The target is a YdeI/OmpD-associated family protein from Actinomycetes, possibly a single domain of it.

Target sequence: VAVARESGMWTLMDDVEDCVVPDDLAAAFDRFPGARDHWESWSASAQKLILTWIVLAKRPETRATRVTTTAEKAARGEKSQ

Starting minibinder: MSLEEKAERQYEIYKELAKKYDSPEIKYMLELVADTFKDMIEIIKKKGEKVNKEALENAMRTLNEMVMEVIEEEED

Predicted complex (target, then binder):
Amino acid sequence: VAVARESGMWTLMDDVEDCVVPDDLAAAFDRFPGARDHWESWSASAQKLILTWIVLAKRPETRATRVTTTAEKAARGEKSQ
Amino acid sequence: MSLEEKAERQYEIYKELAKKYDSPEIKYMLELVADTFKDMIEIIKKKGEKVNKEALENAMRTLNEMVMEVIEEEED
Repeated sequence: VAVARESGMWTLMDDVEDCVVPDDLAAAFDRFPGARDHWESWSASAQKLILTWIVLAKRPETRATRVTTTAEKAARGEKSQ
Repeated sequence: MSLEEKAERQYEIYKELAKKYDSPEIKYMLELVADTFKDMIEIIKKKGEKVNKEALENAMRTLNEMVMEVIEEEED
């Protein structure tokens, strides 16, 4: 049970496939005005790519940097990520 | 090489690279990167001379750096 469900990566990838924005990214969008609106205008593929990149971070500080970078670039209106 | 040709080449490289990994997570990411280049190709075809070349080149470089960072972490 724990081993089969320890594949928490599978659960995270299901959330990525549904373009679910994790709490830390959502908070970052609030810190950078306009970021959420631009993010929502991106294709599902672009959103999934960025979410996968964030999820694959092994260290918390790496993840935090990826989250902040995503929100900052979205606020600047950069379309390709 | 034209911007469109660069994007087409990157698309093929990442499609091929995805085949070389067994990790489902890495394959998924590489396939998404390839799909992003495919989207870029369509943008370039649609906008032609009006495309923002600098932004697309920066995006291509950023995508490549993202992939290399993830791959290097995986090998630690």

Every structure and binding outcome here is a computed prediction, with no measured affinity behind it.

## Variant 1

The changes are M29→Q in the binder's helix 2 and E69→D in helix 3. By the model's reckoning, this variant is a weaker binder than the starting design, which remains the current lead. One change makes a hydrophobic side chain polar, and the other shortens an acidic one. Neither design has a reliable placement on the target, so contacts cannot explain the difference.

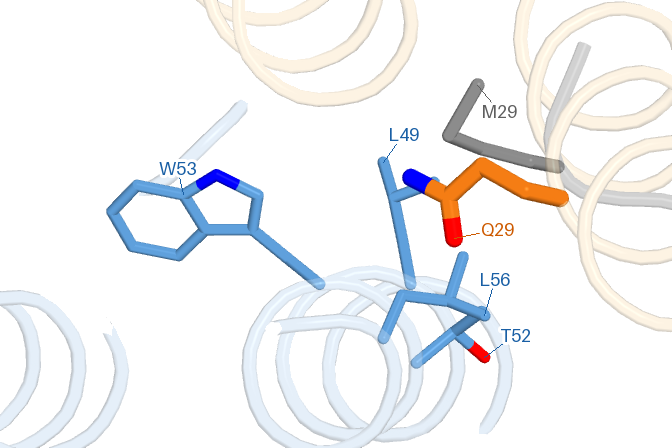
M29→Q near target L49, T52, W53 and L56, with the old side chain in gray, the new one in orange and target residues in blue. Only one of the repeated predictions is pictured each time, with dashes for its possible hydrogen bonds; a bond that most other predictions lack is treated as absent in the text.

## Variant 2

Carrying Y28→F in helix 2, with L63→M and E74→D in helix 3, the binder is predicted to be impaired relative to the current lead. These are conservative changes: a hydroxyl removed, a branched hydrophobic chain made linear and an acid shortened. The binding mode stays uncertain, and no single change can be blamed.

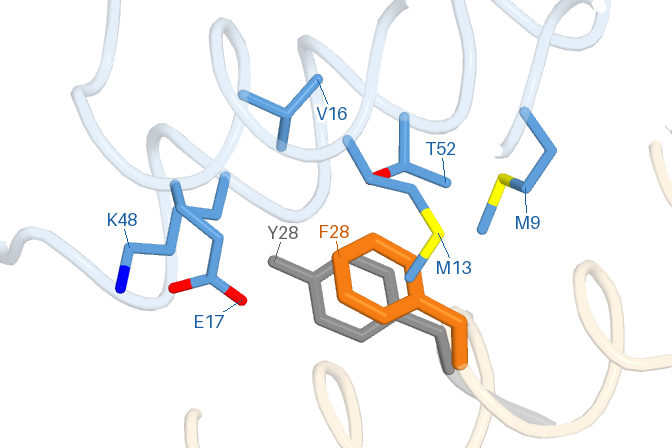
Y28→F with target M9, M13, V16, E17, K48 and T52.

## Variant 3

The change is E25→G in helix 2. It seems from the prediction that this variant binds about as strongly as the current lead, and it is not kept. Glycine removes the side chain and generally loosens a helix, but with neither design dependably docked, the tie says little about this position.

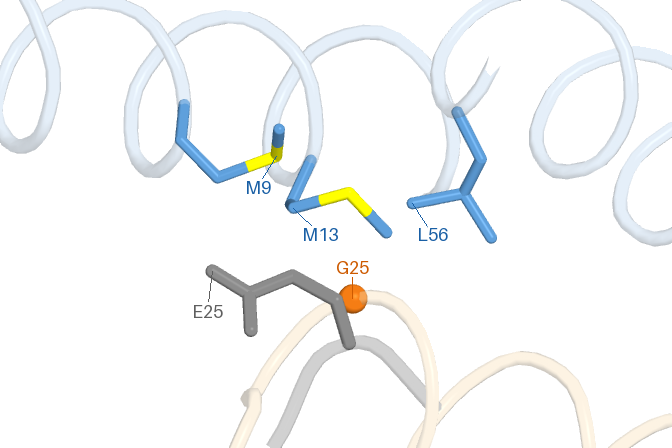
E25→G with target M9, M13 and L56.

## Variant 4

With M29→Q in helix 2 and T62→S in helix 3 installed, the binder is expected to be inferior to the current lead. Both changes reduce nonpolar surface, and there is still no trustworthy pose to interpret. M29→Q is shared with variant 1, which makes it a suspect, though it has a companion change each time.

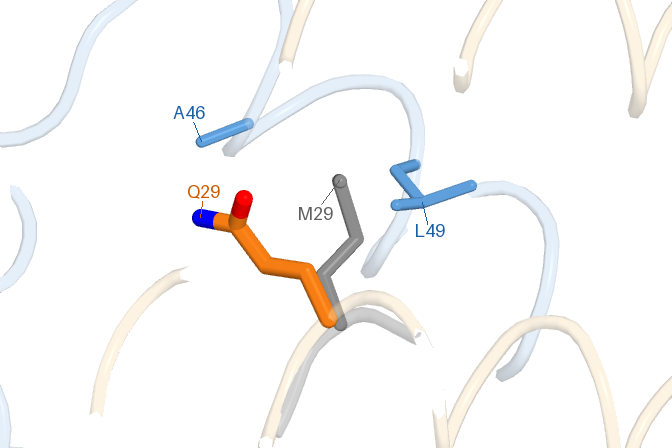
M29→Q with target A46 and L49, the old binder overlaid on the new pose.

## Variant 5

This variant combines Y28→F in helix 2 with A55→S in helix 3. By the model's reckoning, it binds more weakly than the current lead, still the starting design. Losing the tyrosine hydroxyl could matter, as could serine's lower preference for helices. The docking is too uncertain to tell.

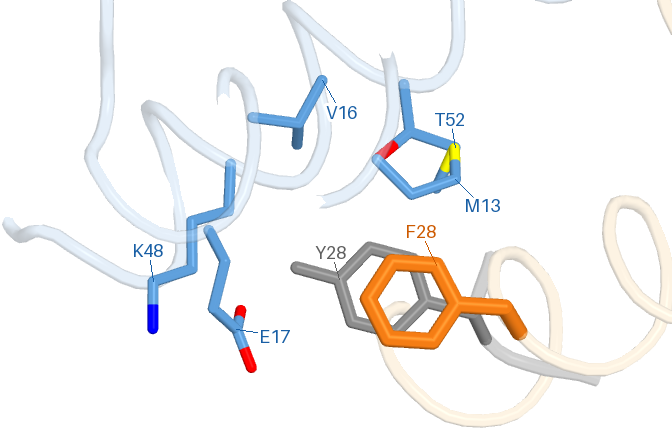
Y28→F with target M13, V16, E17, K48 and T52.

## Variant 6

Carrying E31→K in helix 2 and L63→I in helix 3, the binder shows improved predicted binding and becomes the current lead. A credible pose now emerges. Binder I63 rests against target L49, a natural pairing of branched hydrophobic side chains, while binder K31 makes no consistent contact with the target. The isoleucine offers the more visible explanation, but the charge reversal could act indirectly, and the two are not tested apart.

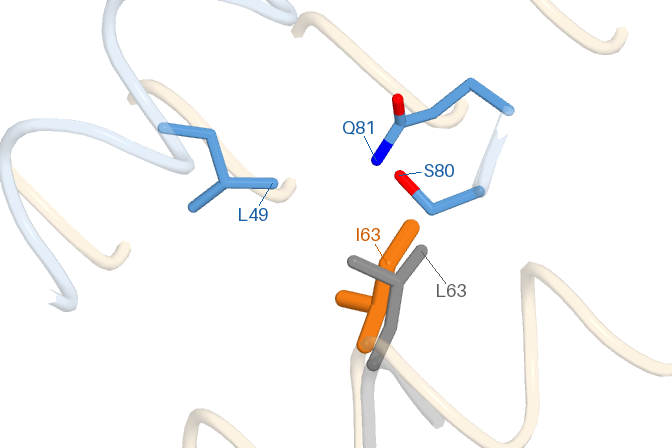
L63→I with target L49, S80 and Q81.

## Variant 7

The change is E74→Y, near the end of helix 3. The computed result suggests that this variant binds more strongly than the current lead, which it replaces. The tyrosine only grazes target K58, just as the glutamate did, and binder L32 loses its contact with target L49. These contacts do not account for the gain.

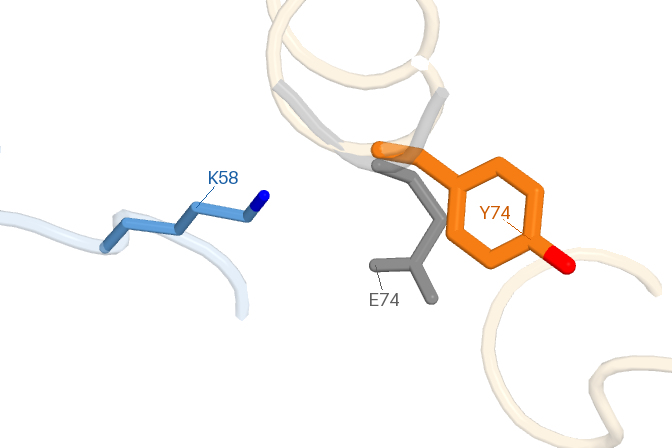
E74→Y with target K58.

## Variant 8

With M29→Q installed on its own in helix 2, the binder is predicted to be far inferior to the current lead. In the lead, M29 lies against target T52 and L56. With glutamine, the model can no longer place the binder reliably. The two side chains are similar in length, so the likely problem is a polar amide on a surface that suits methionine's nonpolar chain. This also fits variants 1 and 4.

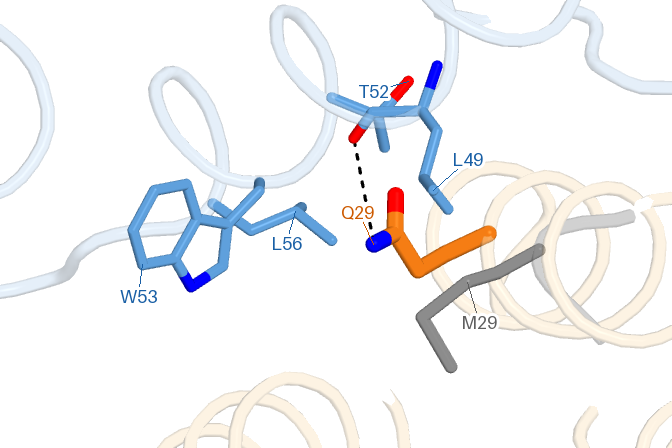
M29→Q with target L49, T52, W53 and L56.

## Variant 9

The changes are I26→R in helix 2 and E73→D in helix 3. By the model's reckoning, the variant is a weaker binder than the current lead, and its pose becomes uncertain. In the lead, I26 brushes target L56. Binder E73 lies against target K58, shares a backbone hydrogen bond with it and forms a salt bridge with target R66. Aspartate keeps the charge but may lack the reach, while arginine at 26 puts a charge near a leucine. Either could be responsible.

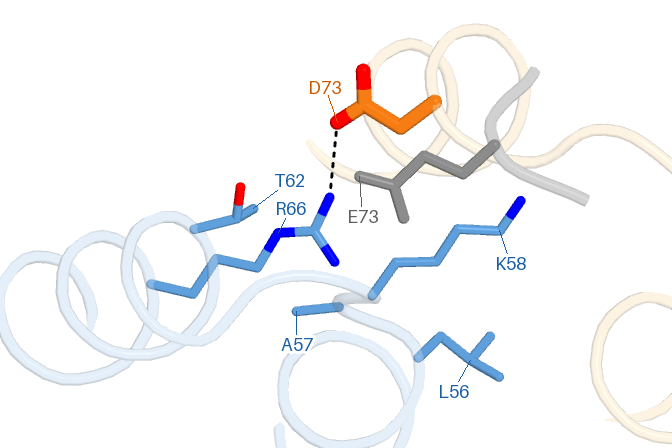
E73→D with target L56, A57, K58, T62 and R66.

## Variant 10

Carrying Y28→D in helix 2 and A59→L in helix 3, the binder is severely impaired in predicted binding and no longer docks convincingly. The current lead's Y28 covers target M13 and V16 and hydrogen-bonds to target E17. Aspartate would give up that cover and bring a negative charge toward a glutamate. Binder A59 sits against target Q81, where leucine may be too bulky. The costs of the two changes cannot be separated.

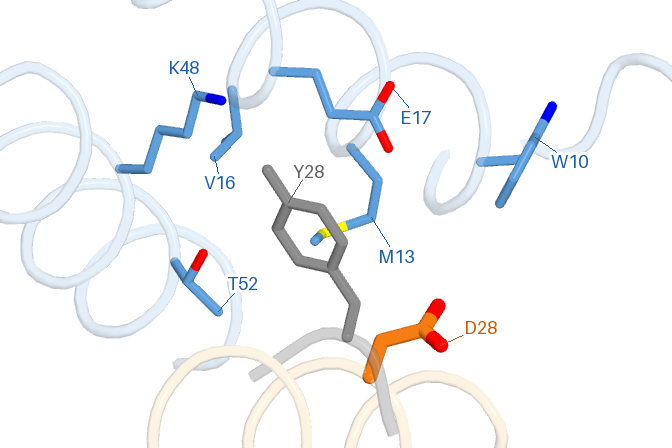
Y28→D with target W10, M13, V16, E17, K48 and T52.

## Variant 11

This variant pairs P24→G with Y28→I, both in helix 2. It seems, on prediction, to bind less strongly than the current lead. Position 24 has no persistent target contact with either residue. Binder I28 still meets target M13 but loses the tyrosine's contact with target V16 and its hydrogen bond to target E17, although binder L32 regains target L49. Hydrophobicity alone may be insufficient at 28, though the glycine could also contribute by loosening the start of the helix.

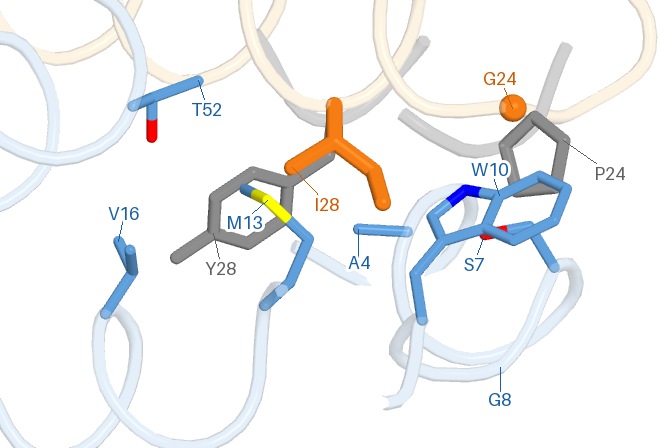
Y28→I and P24→G with target residues including W10, M13, V16 and T52.

## Variant 12

With T62→S installed in helix 3, the binder is expected to be about equivalent to the current lead, which stays in place. Threonine and serine both make only glancing contact with target S80, so the lost methyl group appears to matter little here. Elsewhere, binder P24 picks up target W10 while binder E25 lets go of target M13. The tie adds to the suspicion that M29→Q caused the drop in variant 4.

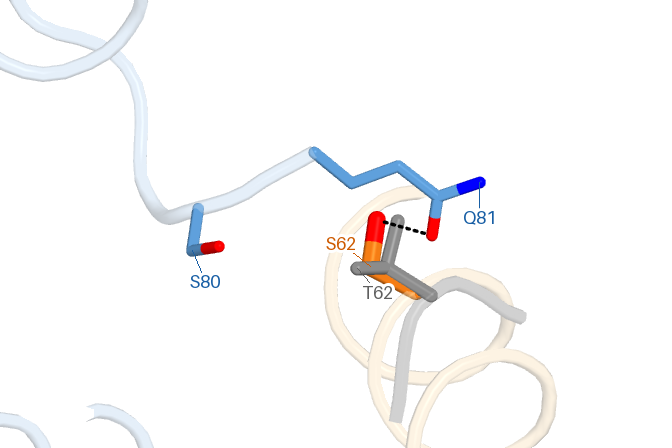
T62→S with target S80 and Q81.

## Variant 13

The changes are K53→V, A59→S and M68→A, all in the binder's helix 3. By the model's reckoning, this variant is a stronger binder than the current lead, and all three are carried forward. Binder positions 53 and 68 have no lasting target contact before or after. At 59, serine touches target Q81 more lightly than alanine did. The contacts leave the improvement unexplained, and no one change can take the credit.

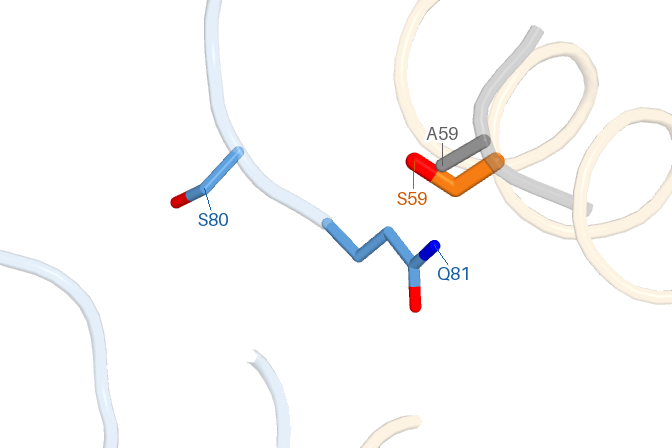
A59→S with target S80 and Q81.

## Variant 14

Carrying D22→S in the loop before helix 2 and E69→R in helix 3, the binder is predicted to be greatly impaired relative to the current lead. No dependable pose remains. In the lead, D22 has no regular target contact, whereas E69 hydrogen-bonds to target W53 and forms a salt bridge with target R66. Arginine cannot accept that hydrogen bond and would face a like charge. It is the likelier cause, although the loop change is not ruled out.

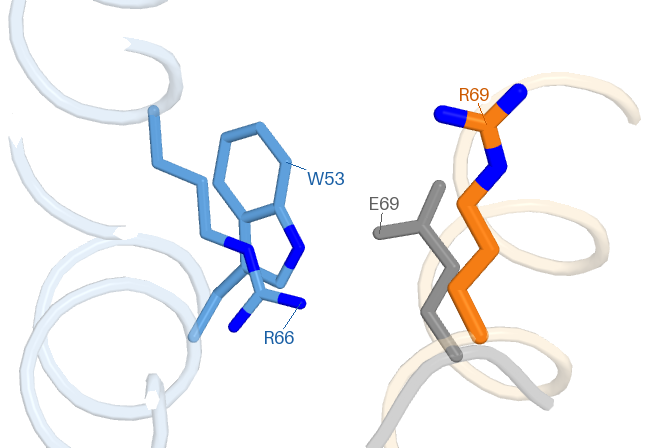
E69→R with target W53 and R66.

## Variant 15

This variant combines D22→R in the loop, Y28→F in helix 2 and Y74→Q in helix 3. It seems from the model that it binds less strongly than the current lead. Binder F28 keeps the contacts with target M13 and V16 but has no hydroxyl for target E17. Binder R22 stays out of steady contact, and Q74 only skims target L56 and K58.

Elsewhere, binder M29 loses target L56, while binder T36 and D39 gain hydrogen bonds to the backbone of target S45 and to S45 itself, respectively. Every variant lacking Y28 has fared worse, which suggests its hydroxyl is useful, but each has carried other changes too.

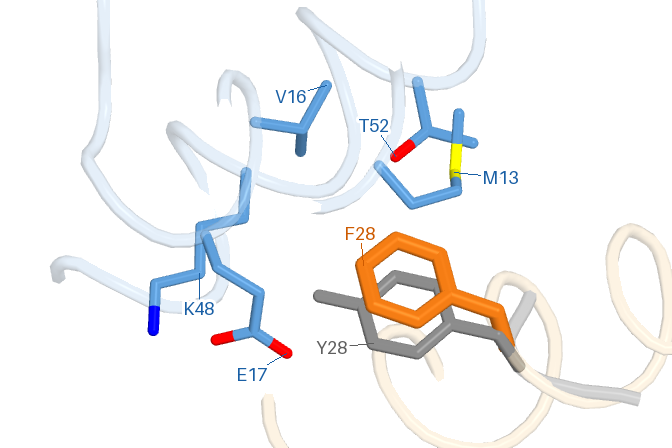
Y28→F with target M13, V16, E17, K48 and T52.

## Variant 16

With D39→E and I43→K installed in helix 2, the binder is predicted to be superior and takes over as the current lead. Binder D39 scarcely reached target S45, whereas glutamate, one methylene longer, forms a hydrogen bond with it. Binder K43 lightly touches target Q81, where isoleucine had no stable contact. The new hydrogen bond is a plausible source of the gain, but the lysine may share in it.

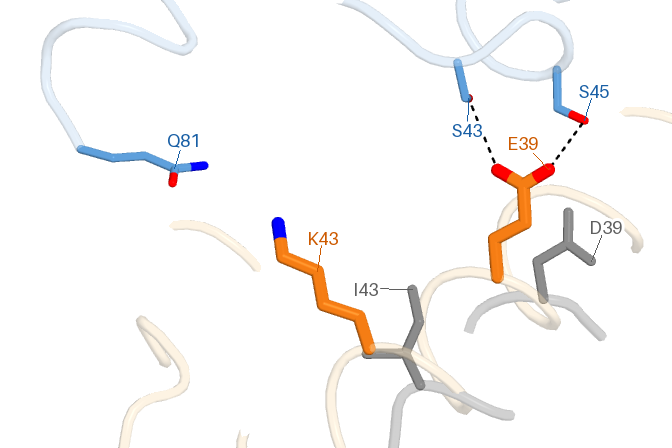
D39→E and I43→K with target S43, S45 and Q81.

## Variant 17

The change is E73→L in helix 3. By the model's reckoning, this variant is a weaker binder than the current lead. The backbone hydrogen bond with target K58 survives, but the close packing on K58 and the salt bridge with target R66 are gone. A neutral, branched side chain appears poorly suited to these basic residues. Together with variant 9, this suggests that both glutamate's charge and its length are useful.

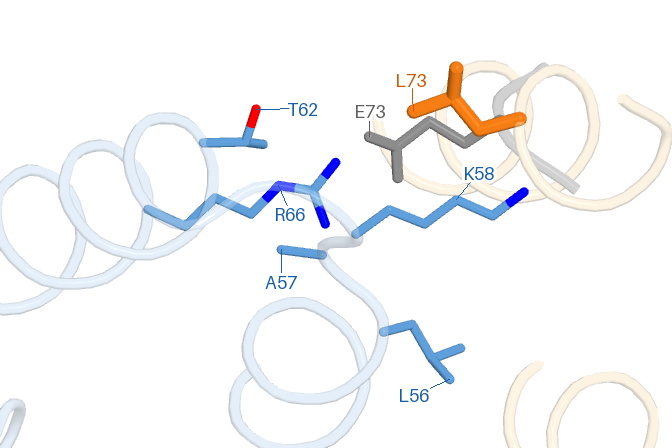
E73→L with target L56, A57, K58, T62 and R66.

## Variant 18

Carrying E69→Y in helix 3, the binder is heavily impaired in predicted binding relative to the current lead. Tyrosine makes only marginal contact with target R66, losing both the salt bridge and the hydrogen bond to target W53. This single change points to a need for the carboxylate, consistent with the arginine in variant 14. Aspartate also appeared in a weaker design, variant 1, although alongside M29→Q and without an interpretable pose.

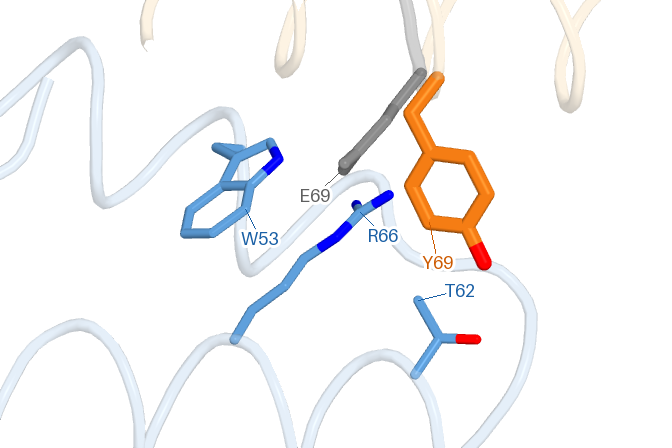
E69→Y with target W53, T62 and R66.

## Variant 19

The change is V33→A in helix 2. The prediction suggests that this variant binds more strongly than the current lead, and the change is kept. Alanine still contacts target L49, as valine did. In helix 3, binder T62 gains a hydrogen bond to target K73, and binder V70 now lies against target W53. The smaller side chain may let the helices settle more closely onto the target, and alanine also favors helix formation more than valine does.

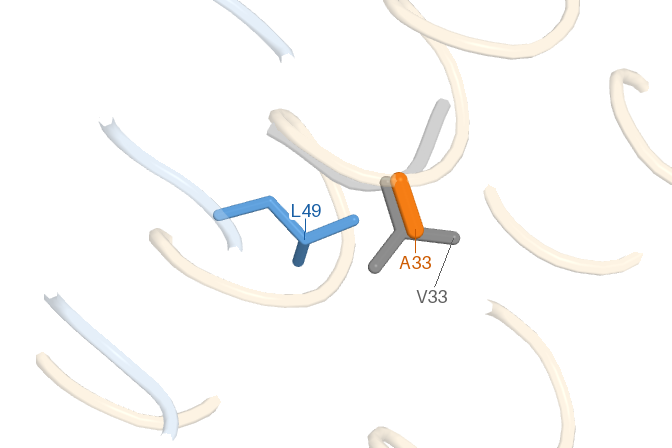
V33→A with target L49.

## The resulting design

Variant 19 is the best design overall, with a confidently modelled interface and far better predicted binding than the start. It carries E31→K, V33→A, D39→E, I43→K, K53→V, A59→S, L63→I, M68→A and E74→Y.

Final sequence: MSLEEKAERQYEIYKELAKKYDSPEIKYMLKLAADTFKEMIEKIKKKGEKVNVEALENSMRTINEMVAEVIEEYED

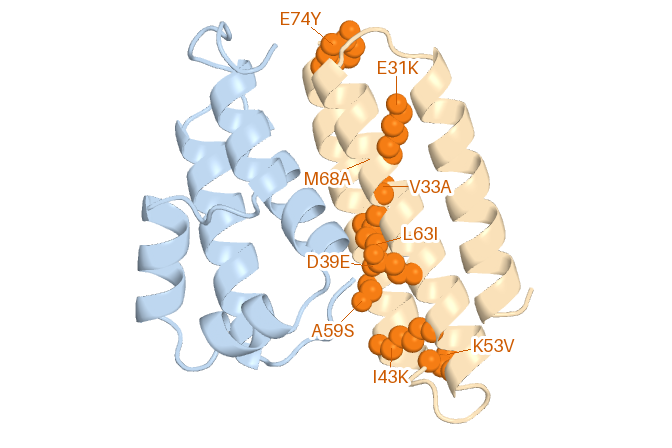
The whole final complex, with the target in pale blue, the binder in pale orange and side chains that differ from the start as orange spheres.

## What this target wants

The predictions favor a nonpolar face, formed by binder helices 2 and 3, over the target helix running from K48 to L56. Binder L32, A33, I63 and M66 gather around target L49, with L32 also reaching target K48, and M66 target I50 and W53. Binder V70 covers target W53 and L56, and M29 meets target T52. Single changes support methionine over glutamine at 29 and the smaller alanine over valine at 33. Binder L32, M66 and V70 are never varied, so their roles rest on modelled contacts alone.

Beside this patch, the predictions favor glutamates at binder 69 and 73. Both pair with target R66, while E69 also hydrogen-bonds to target W53 and E73 engages target K58. Tyrosine appears best at 28, offering a ring to target M13 and V16 and a hydroxyl to E17, though it is never changed alone. Binder E25 lies along target M9, M13 and L56. At the margins, binder E39 hydrogen-bonds to target S43 and S45, and binder T62 to target K73. Binder Y74 is also favored over glutamate, for reasons its contacts do not reveal.

The clearest things to avoid, on these predictions, are a polar amide at 29 and the loss of the acid at 69 or 73. Combined changes also caution against replacing Y28, shortening E73 or putting a bulky residue at 59.